The starting design was a nanobody that sat against an ester cyclase from a Dehalococcoidia bacterium, touching it with all three CDR loops and one framework residue. All structures and binding outcomes here were computed, and none was measured in an experiment. Residues are numbered sequentially along each chain, without an antibody numbering scheme.

Target: MTIAQTQQIFEAFRIASNERWSDPEAMVALYSDAGAAAAYGSRDAMRHAETAWRIAFPDWRRDFTRVVIGEDSFAVVSRIRATNTGPFGGRPATNREVDFEGAAFFRVSNGLIDESVVVGQEALAATLNDQLGLK

Starting design: EVQLVESGGGLVQPGGSLRLSCAASGSTFFVILQAWYRQAPGKGRELVAGIYIDDSTEYADSVKGRFTISRDNAKNTLYLQMNSLRPEDTAVYYCAFRPPRRTARRTYIYWGQGTLVTVSS

A model of the two together, with the target as the first chain:
Amino acid sequence: MTIAQTQQIFEAFRIASNERWSDPEAMVALYSDAGAAAAYGSRDAMRHAETAWRIAFPDWRRDFTRVVIGEDSFAVVSRIRATNTGPFGGRPATNREVDFEGAAFFRVSNGLIDESVVVGQEALAATLNDQLGLK
Amino acid sequence: EVQLVESGGGLVQPGGSLRLSCAASGSTFFVILQAWYRQAPGKGRELVAGIYIDDSTEYADSVKGRFTISRDNAKNTLYLQMNSLRPEDTAVYYCAFRPPRRTARRTYIYWGQGTLVTVSS
């Protein structure tokens, strides 16, 4: 992979995270079968996860505050803002805003993501638990 | 860290029913898949039923229409209602929770220790 090729994958990821957020397949299609299995257990499990996020947060906005592009990988720091207006993981909507930071690393091969690591979900979980009155 | 404890197994006659429970300790807020697997003697572990974070469910063909997976997230508990039990359902049943990835290491799957179900006359 070249830096230019990896940057094209990042651009598709940025679009899938924002302009195409309503379509979970825009994100799922970026992953190889191996990448989806490593991150989610299977491609089908990934579809269910990406669908759940979009139901819970239909107005998701992801601002990339740092982006690093390599020959076979990219990494991002993001500020994410959304409103929890749908159920999530069998829990009711809070109908309140969330605003959190996260980071992610992606390895790419043959034009697809084959490894991903995401950091920052604990902050979102803490926010949602607080909004629901849970500890 | 999540710990899982299954209960509800036992001996039952063909045509009978059992309800399995899986109590989870720890935070399960973003668990992607909560599932029941089973392993008969001399065989591999197979998926029986799963419920995804988006509430969709799946079942092995051999149990569809007889088994129902459900969860109570307020109690951190996963259930498997097993009706019309057959001798072929005899196995150790395991619950499994697949959380989201946290590191560069692969997704960590939490397993219970299992509960034995024996279907015999």

In CDR1, Phe29 and Phe30 filled a largely hydrophobic patch around the target's Phe88 and Ala125, while Ile32 rested on the target's Tyr40. CDR2 lay along the target helix bearing His48, and framework Asn73 hydrogen-bonded to the backbone of the target's Gly89. CDR3 reached the target's Ala38, Ala39, Ser116, Val117 and Glu122. This design was the first lead, and each mutant was made from, and compared with, the current lead.

With I32H, the predicted interaction with the target suffered. Histidine still lay against the target's Tyr40, as isoleucine had, and the binder's Phe30 and Arg98 picked up contacts. The contacts did not explain the decline, though a flat, polar ring may have suited this spot less than an aliphatic chain.

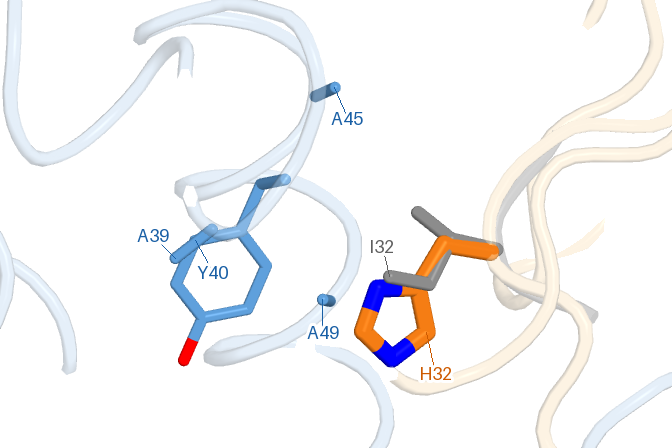
I32H beside the target's Tyr40, Ala45 and Ala49, with the old side chain gray, the new one orange and target residues blue. The close-ups each come from a single predicted structure, whose polar contacts are dashed; some don't hold up in repeat predictions, and the text doesn't count them.

Predicted affinity for Y52D was severely compromised. The CDR2 tyrosine had packed against the target's Ala45 and His48, and with aspartate the complex could not be modelled reliably. A short, charged side chain probably could not replace the ring's broad contact with the helix.

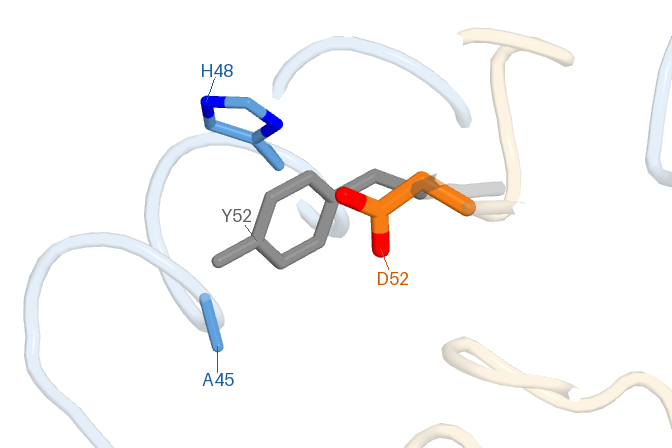
Y52D with the target's Ala45 and His48.

In this binder, D54N sharply reduced predicted binding. Asp54 in CDR2 had hydrogen-bonded to the target's His48 and packed against it and Ala52, but the mutant had no dependable placement. Since asparagine is nearly the same size, the result suggested that the histidine needed the carboxylate's charge or its strength as a hydrogen-bond acceptor.

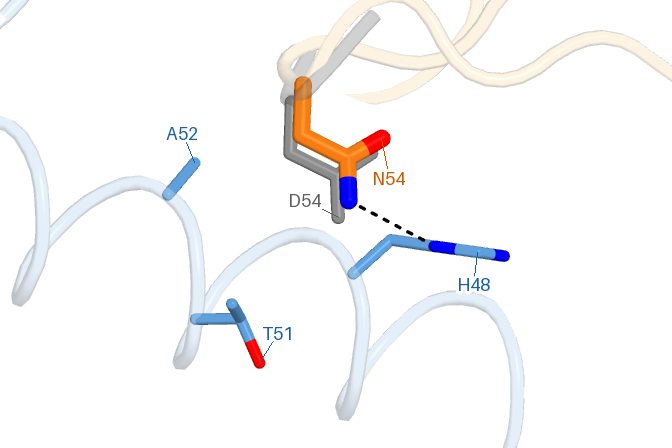
D54N with the target's His48, Thr51 and Ala52.

For I32V, modelled binding deteriorated relative to the current lead. Valine kept the contact with the target's Tyr40 and added others with Ala45 and Ala49. Touching more residues was evidently no guarantee of a better fit, and the shorter chain may have filled the space less well.

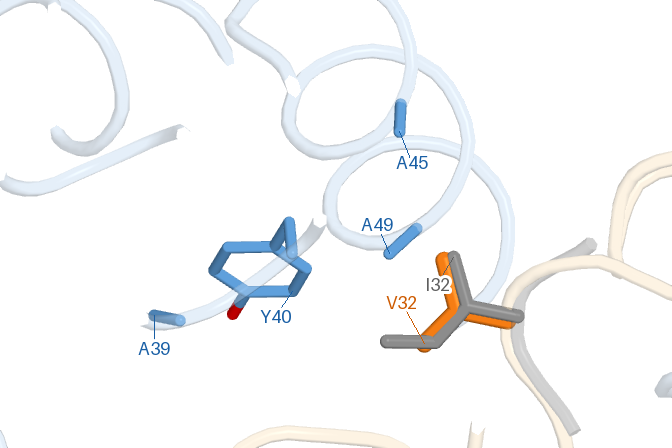
I32V among the target's Ala39, Tyr40, Ala45 and Ala49.

The computed interaction between the target and the D55P mutant weakened. Asp55 in CDR2 had only grazed the target's Gly90, and proline made no lasting contact. The binder's Ile53 and Asn73 lost their hydrogen bonds to the target's Gly89 backbone, with Asn73 switching to Gly90, so proline may have reshaped the loop.

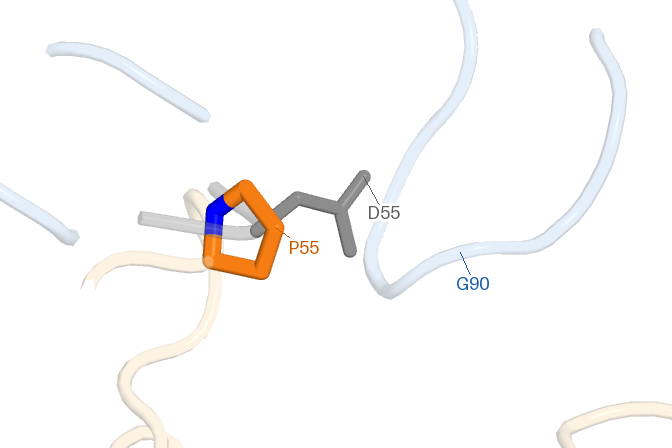
D55P near the target's Gly90.

The R101Y substitution lowered predicted affinity. This CDR3 arginine had packed against the target's Ala39, Ser116 and Val117 and hydrogen-bonded to both the side chain and backbone of Ser116. Tyrosine lay against the target's Glu122 instead, and the binder's Phe29 lost much of its packing. Arginine's reach and hydrogen-bond donors apparently helped seat the whole binder.

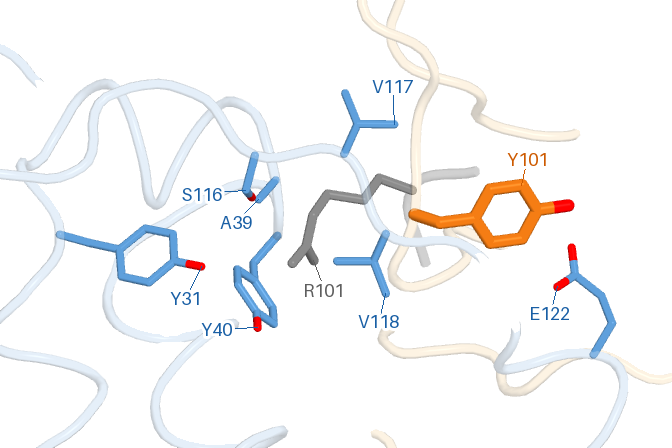
R101Y with target residues including Ala39, Ser116, Val117 and Glu122.

D55N reduced binding in the model. Asparagine brushed the target's Gly90 just as aspartate had, so the contacts offered no explanation.

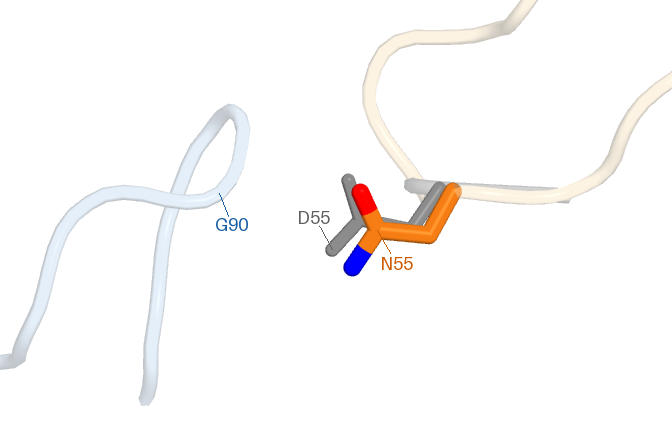
D55N near the target's Gly90.

With D55G, predicted binding fell below that of the current lead. The faint contact with the target's Gly90 disappeared, as did the backbone hydrogen bond between the binder's Ile53 and the target's Gly89. Given that proline, asparagine and glycine all did worse, aspartate may have contributed through its charge or by supporting the loop's shape.

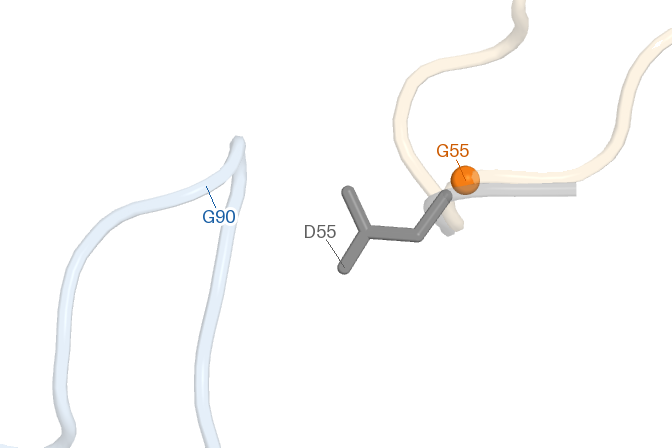
D55G near the target's Gly90.

The predicted interaction suffered badly in the Y52I mutant. Tyrosine's packing on the target's Ala45 and His48 gave way to a complex with no trustworthy arrangement. Hydrophobic character alone did not seem to be enough here.

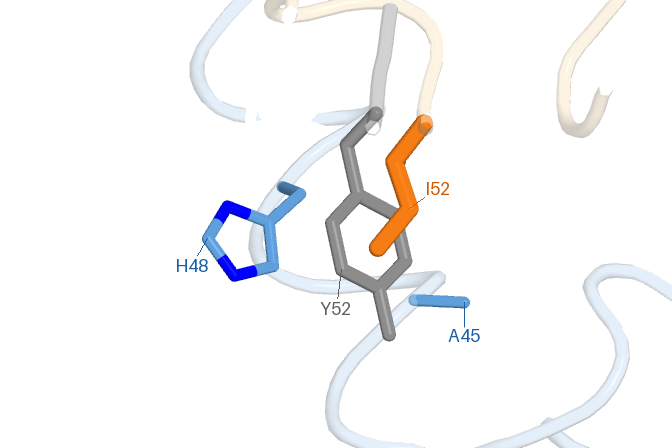
Y52I with the target's Ala45 and His48.

Expected affinity for Y52L dropped steeply. Leucine branches farther from the backbone than isoleucine, yet it too left the binder's position unresolved. Neither shape offered the flat face that tyrosine had presented to the target's Ala45 and His48.

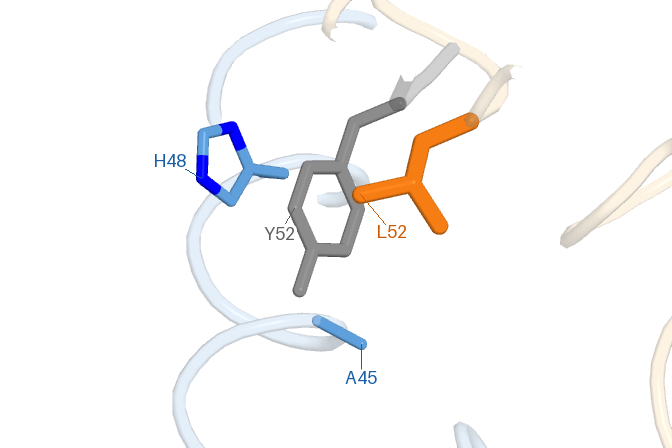
Y52L with the target's Ala45 and His48.

I53T greatly reduced computed binding. Ile53 in CDR2 had nestled among the target's Ala49, Ala52 and Phe88 while its backbone bonded to Gly89, and the mutant could not be placed with confidence. Threonine kept the branching but was smaller and carried a hydroxyl, probably a poor match for this nonpolar niche.

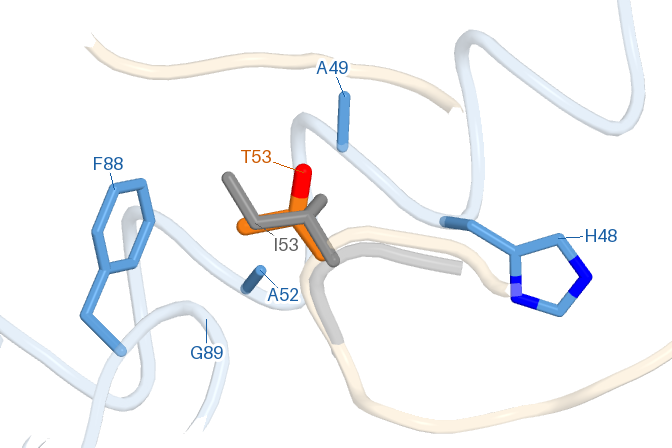
I53T among the target's Ala49, Ala52, Phe88 and Gly89.

For Y52T, modelled binding deteriorated markedly against the current lead. Once more, no reliable complex emerged without tyrosine against the target's Ala45 and His48. Charged, aliphatic and small polar replacements had all fared alike, which pointed to a need for the large ring, although tyrosine's hydroxyl was never tested separately.

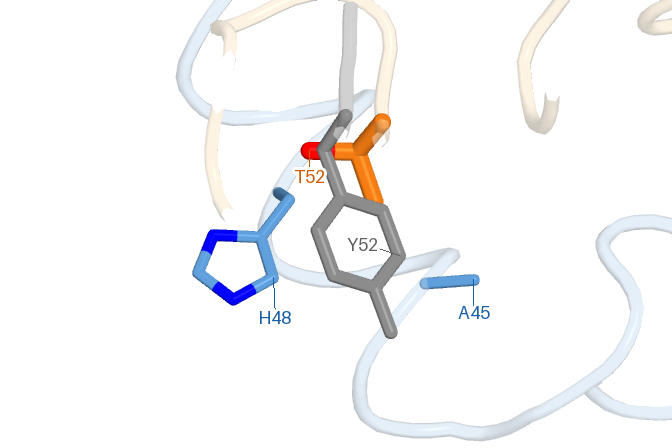
Y52T with the target's Ala45 and His48.

The interaction with the R102D mutant was predicted to suffer. Arg102 in CDR3 had packed against the target's Glu122 and formed a salt bridge with it. Aspartate put a negative charge beside that glutamate, most likely turning attraction into repulsion.

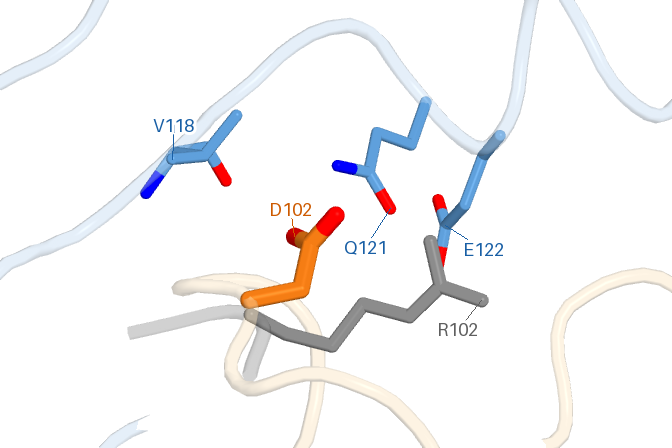
R102D with the target's Val118, Gln121 and Glu122.

Predicted affinity for P99F improved, and this mutant became the current lead. Neither proline nor phenylalanine at this CDR3 position kept steady contact with the target. The binder's Arg102, however, gave up its salt bridge with the target's Glu122, packed against Ala39 and Tyr40, and hydrogen-bonded to Tyr40. The benefit was presumably indirect, arising from a change in how the loop lay.

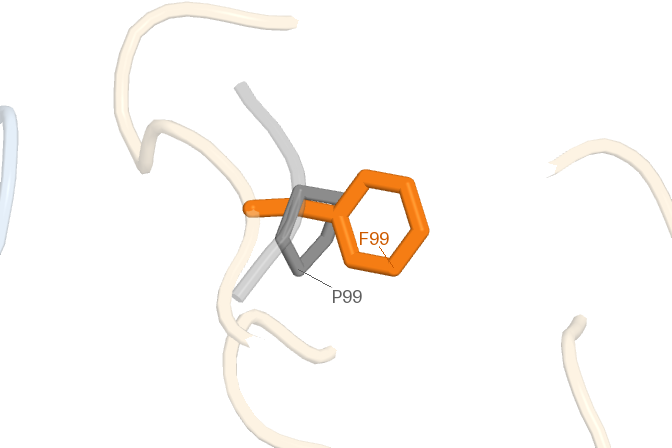
P99F, with no target residue close enough to be drawn.

Added to P99F, R105G boosted predicted binding, and the double mutant became the current lead. Arg105 in CDR3 had made no stable contact, whereas glycine lightly touched the target's Ala38, Ser116 and Val117. The binder's Arg101 gained hydrogen bonds to the target's Tyr31 and Tyr40, along with packing on Tyr40, while Arg102 lost its bond to that residue. Removing a bulky side chain and freeing the backbone may have let CDR3 settle closer.

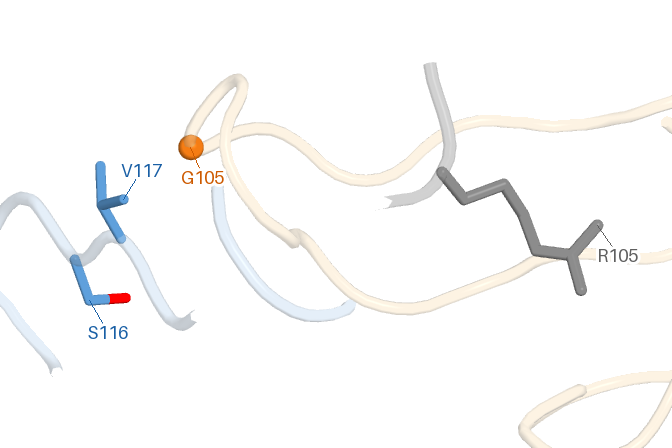
R105G near the target's Ser116 and Val117, with the old binder laid onto the new pose.

With R98W, computed binding fell far below that of the current lead, so the substitution was dropped. Arg98 in CDR3 had packed against the target's Gly41, but tryptophan found no steady partner. The binder's Arg101 lost its hydrogen bonds to the target's Tyr31 and Tyr40, and Phe30 came off the target's Phe88. The bulky, rigid ring probably disturbed the seating of both loops.

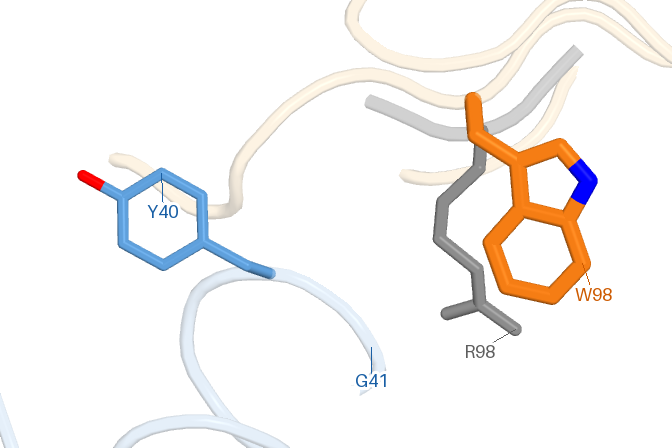
R98W with the target's Tyr40 and Gly41.

The modelled interaction with the I32S mutant suffered heavily, and the current lead stood. Serine scarcely reached the target's Tyr40, where isoleucine had packed, and the binder's Arg101 again lost its bonds to the target's Tyr31 and Tyr40. Taken with histidine and valine, this suggested that isoleucine's size and nonpolar shape both mattered, perhaps by steadying the tyrosine that CDR3 also used.

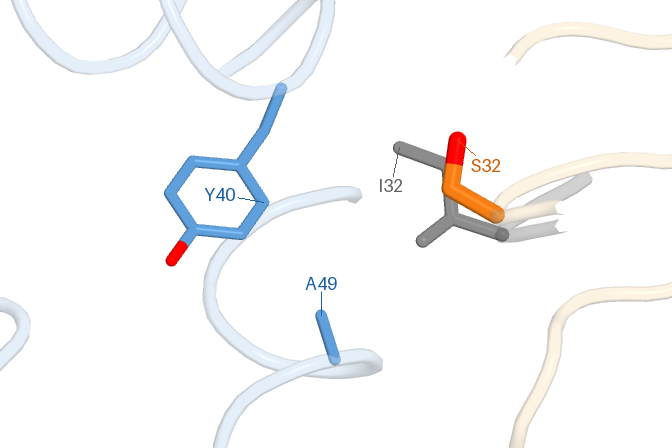
I32S with the target's Tyr40 and Ala49.

The best design overall was P99F+R105G, whose predicted binding was far better than that of the starting design. Its interface was modelled with confidence. The binder's Arg101, Arg102 and Thr107 made backbone hydrogen bonds with the target's Ala39, Val118 and Ala38, respectively, and Arg102 again formed its salt bridge with the target's Glu122.

Final design: EVQLVESGGGLVQPGGSLRLSCAASGSTFFVILQAWYRQAPGKGRELVAGIYIDDSTEYADSVKGRFTISRDNAKNTLYLQMNSLRPEDTAVYYCAFRFPRRTAGRTYIYWGQGTLVTVSS

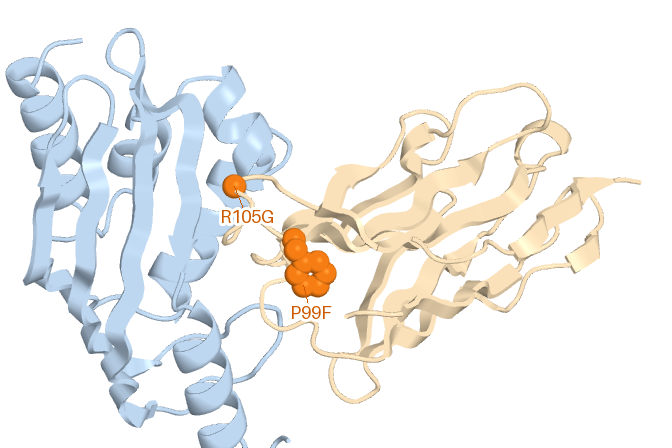
The final complex, with the target pale blue, the binder pale orange and the side chains that differ from the start as orange spheres.

For this target, the predictions favored a CDR2 with tyrosine at 52 against the target's Ala45 and His48, hydrophobic isoleucine at 53 by the target's Phe88, and aspartate at 54 bonded to the target's His48. Aspartate was also preferred at binder position 55, despite its slight contact. In CDR1, isoleucine at 32 best suited the target's Tyr40, and Phe29 and Phe30 covered the hydrophobic patch, though neither was varied.

In CDR3, the predictions favored arginine at 98 by the target's Gly41, at 101 for hydrogen bonds to the target's Tyr31, Tyr40 and Ser116, and at 102 near the target's Glu122. The gains came from phenylalanine at 99 and glycine at 105, positions with little direct contact that apparently tuned the loop's fit. The changes to avoid were removing the ring at binder position 52, neutralizing 54, putting smaller or polar side chains at 32 or 53, replacing Arg98 or Arg101 with an aromatic residue, and placing a negative charge beside the target's Glu122.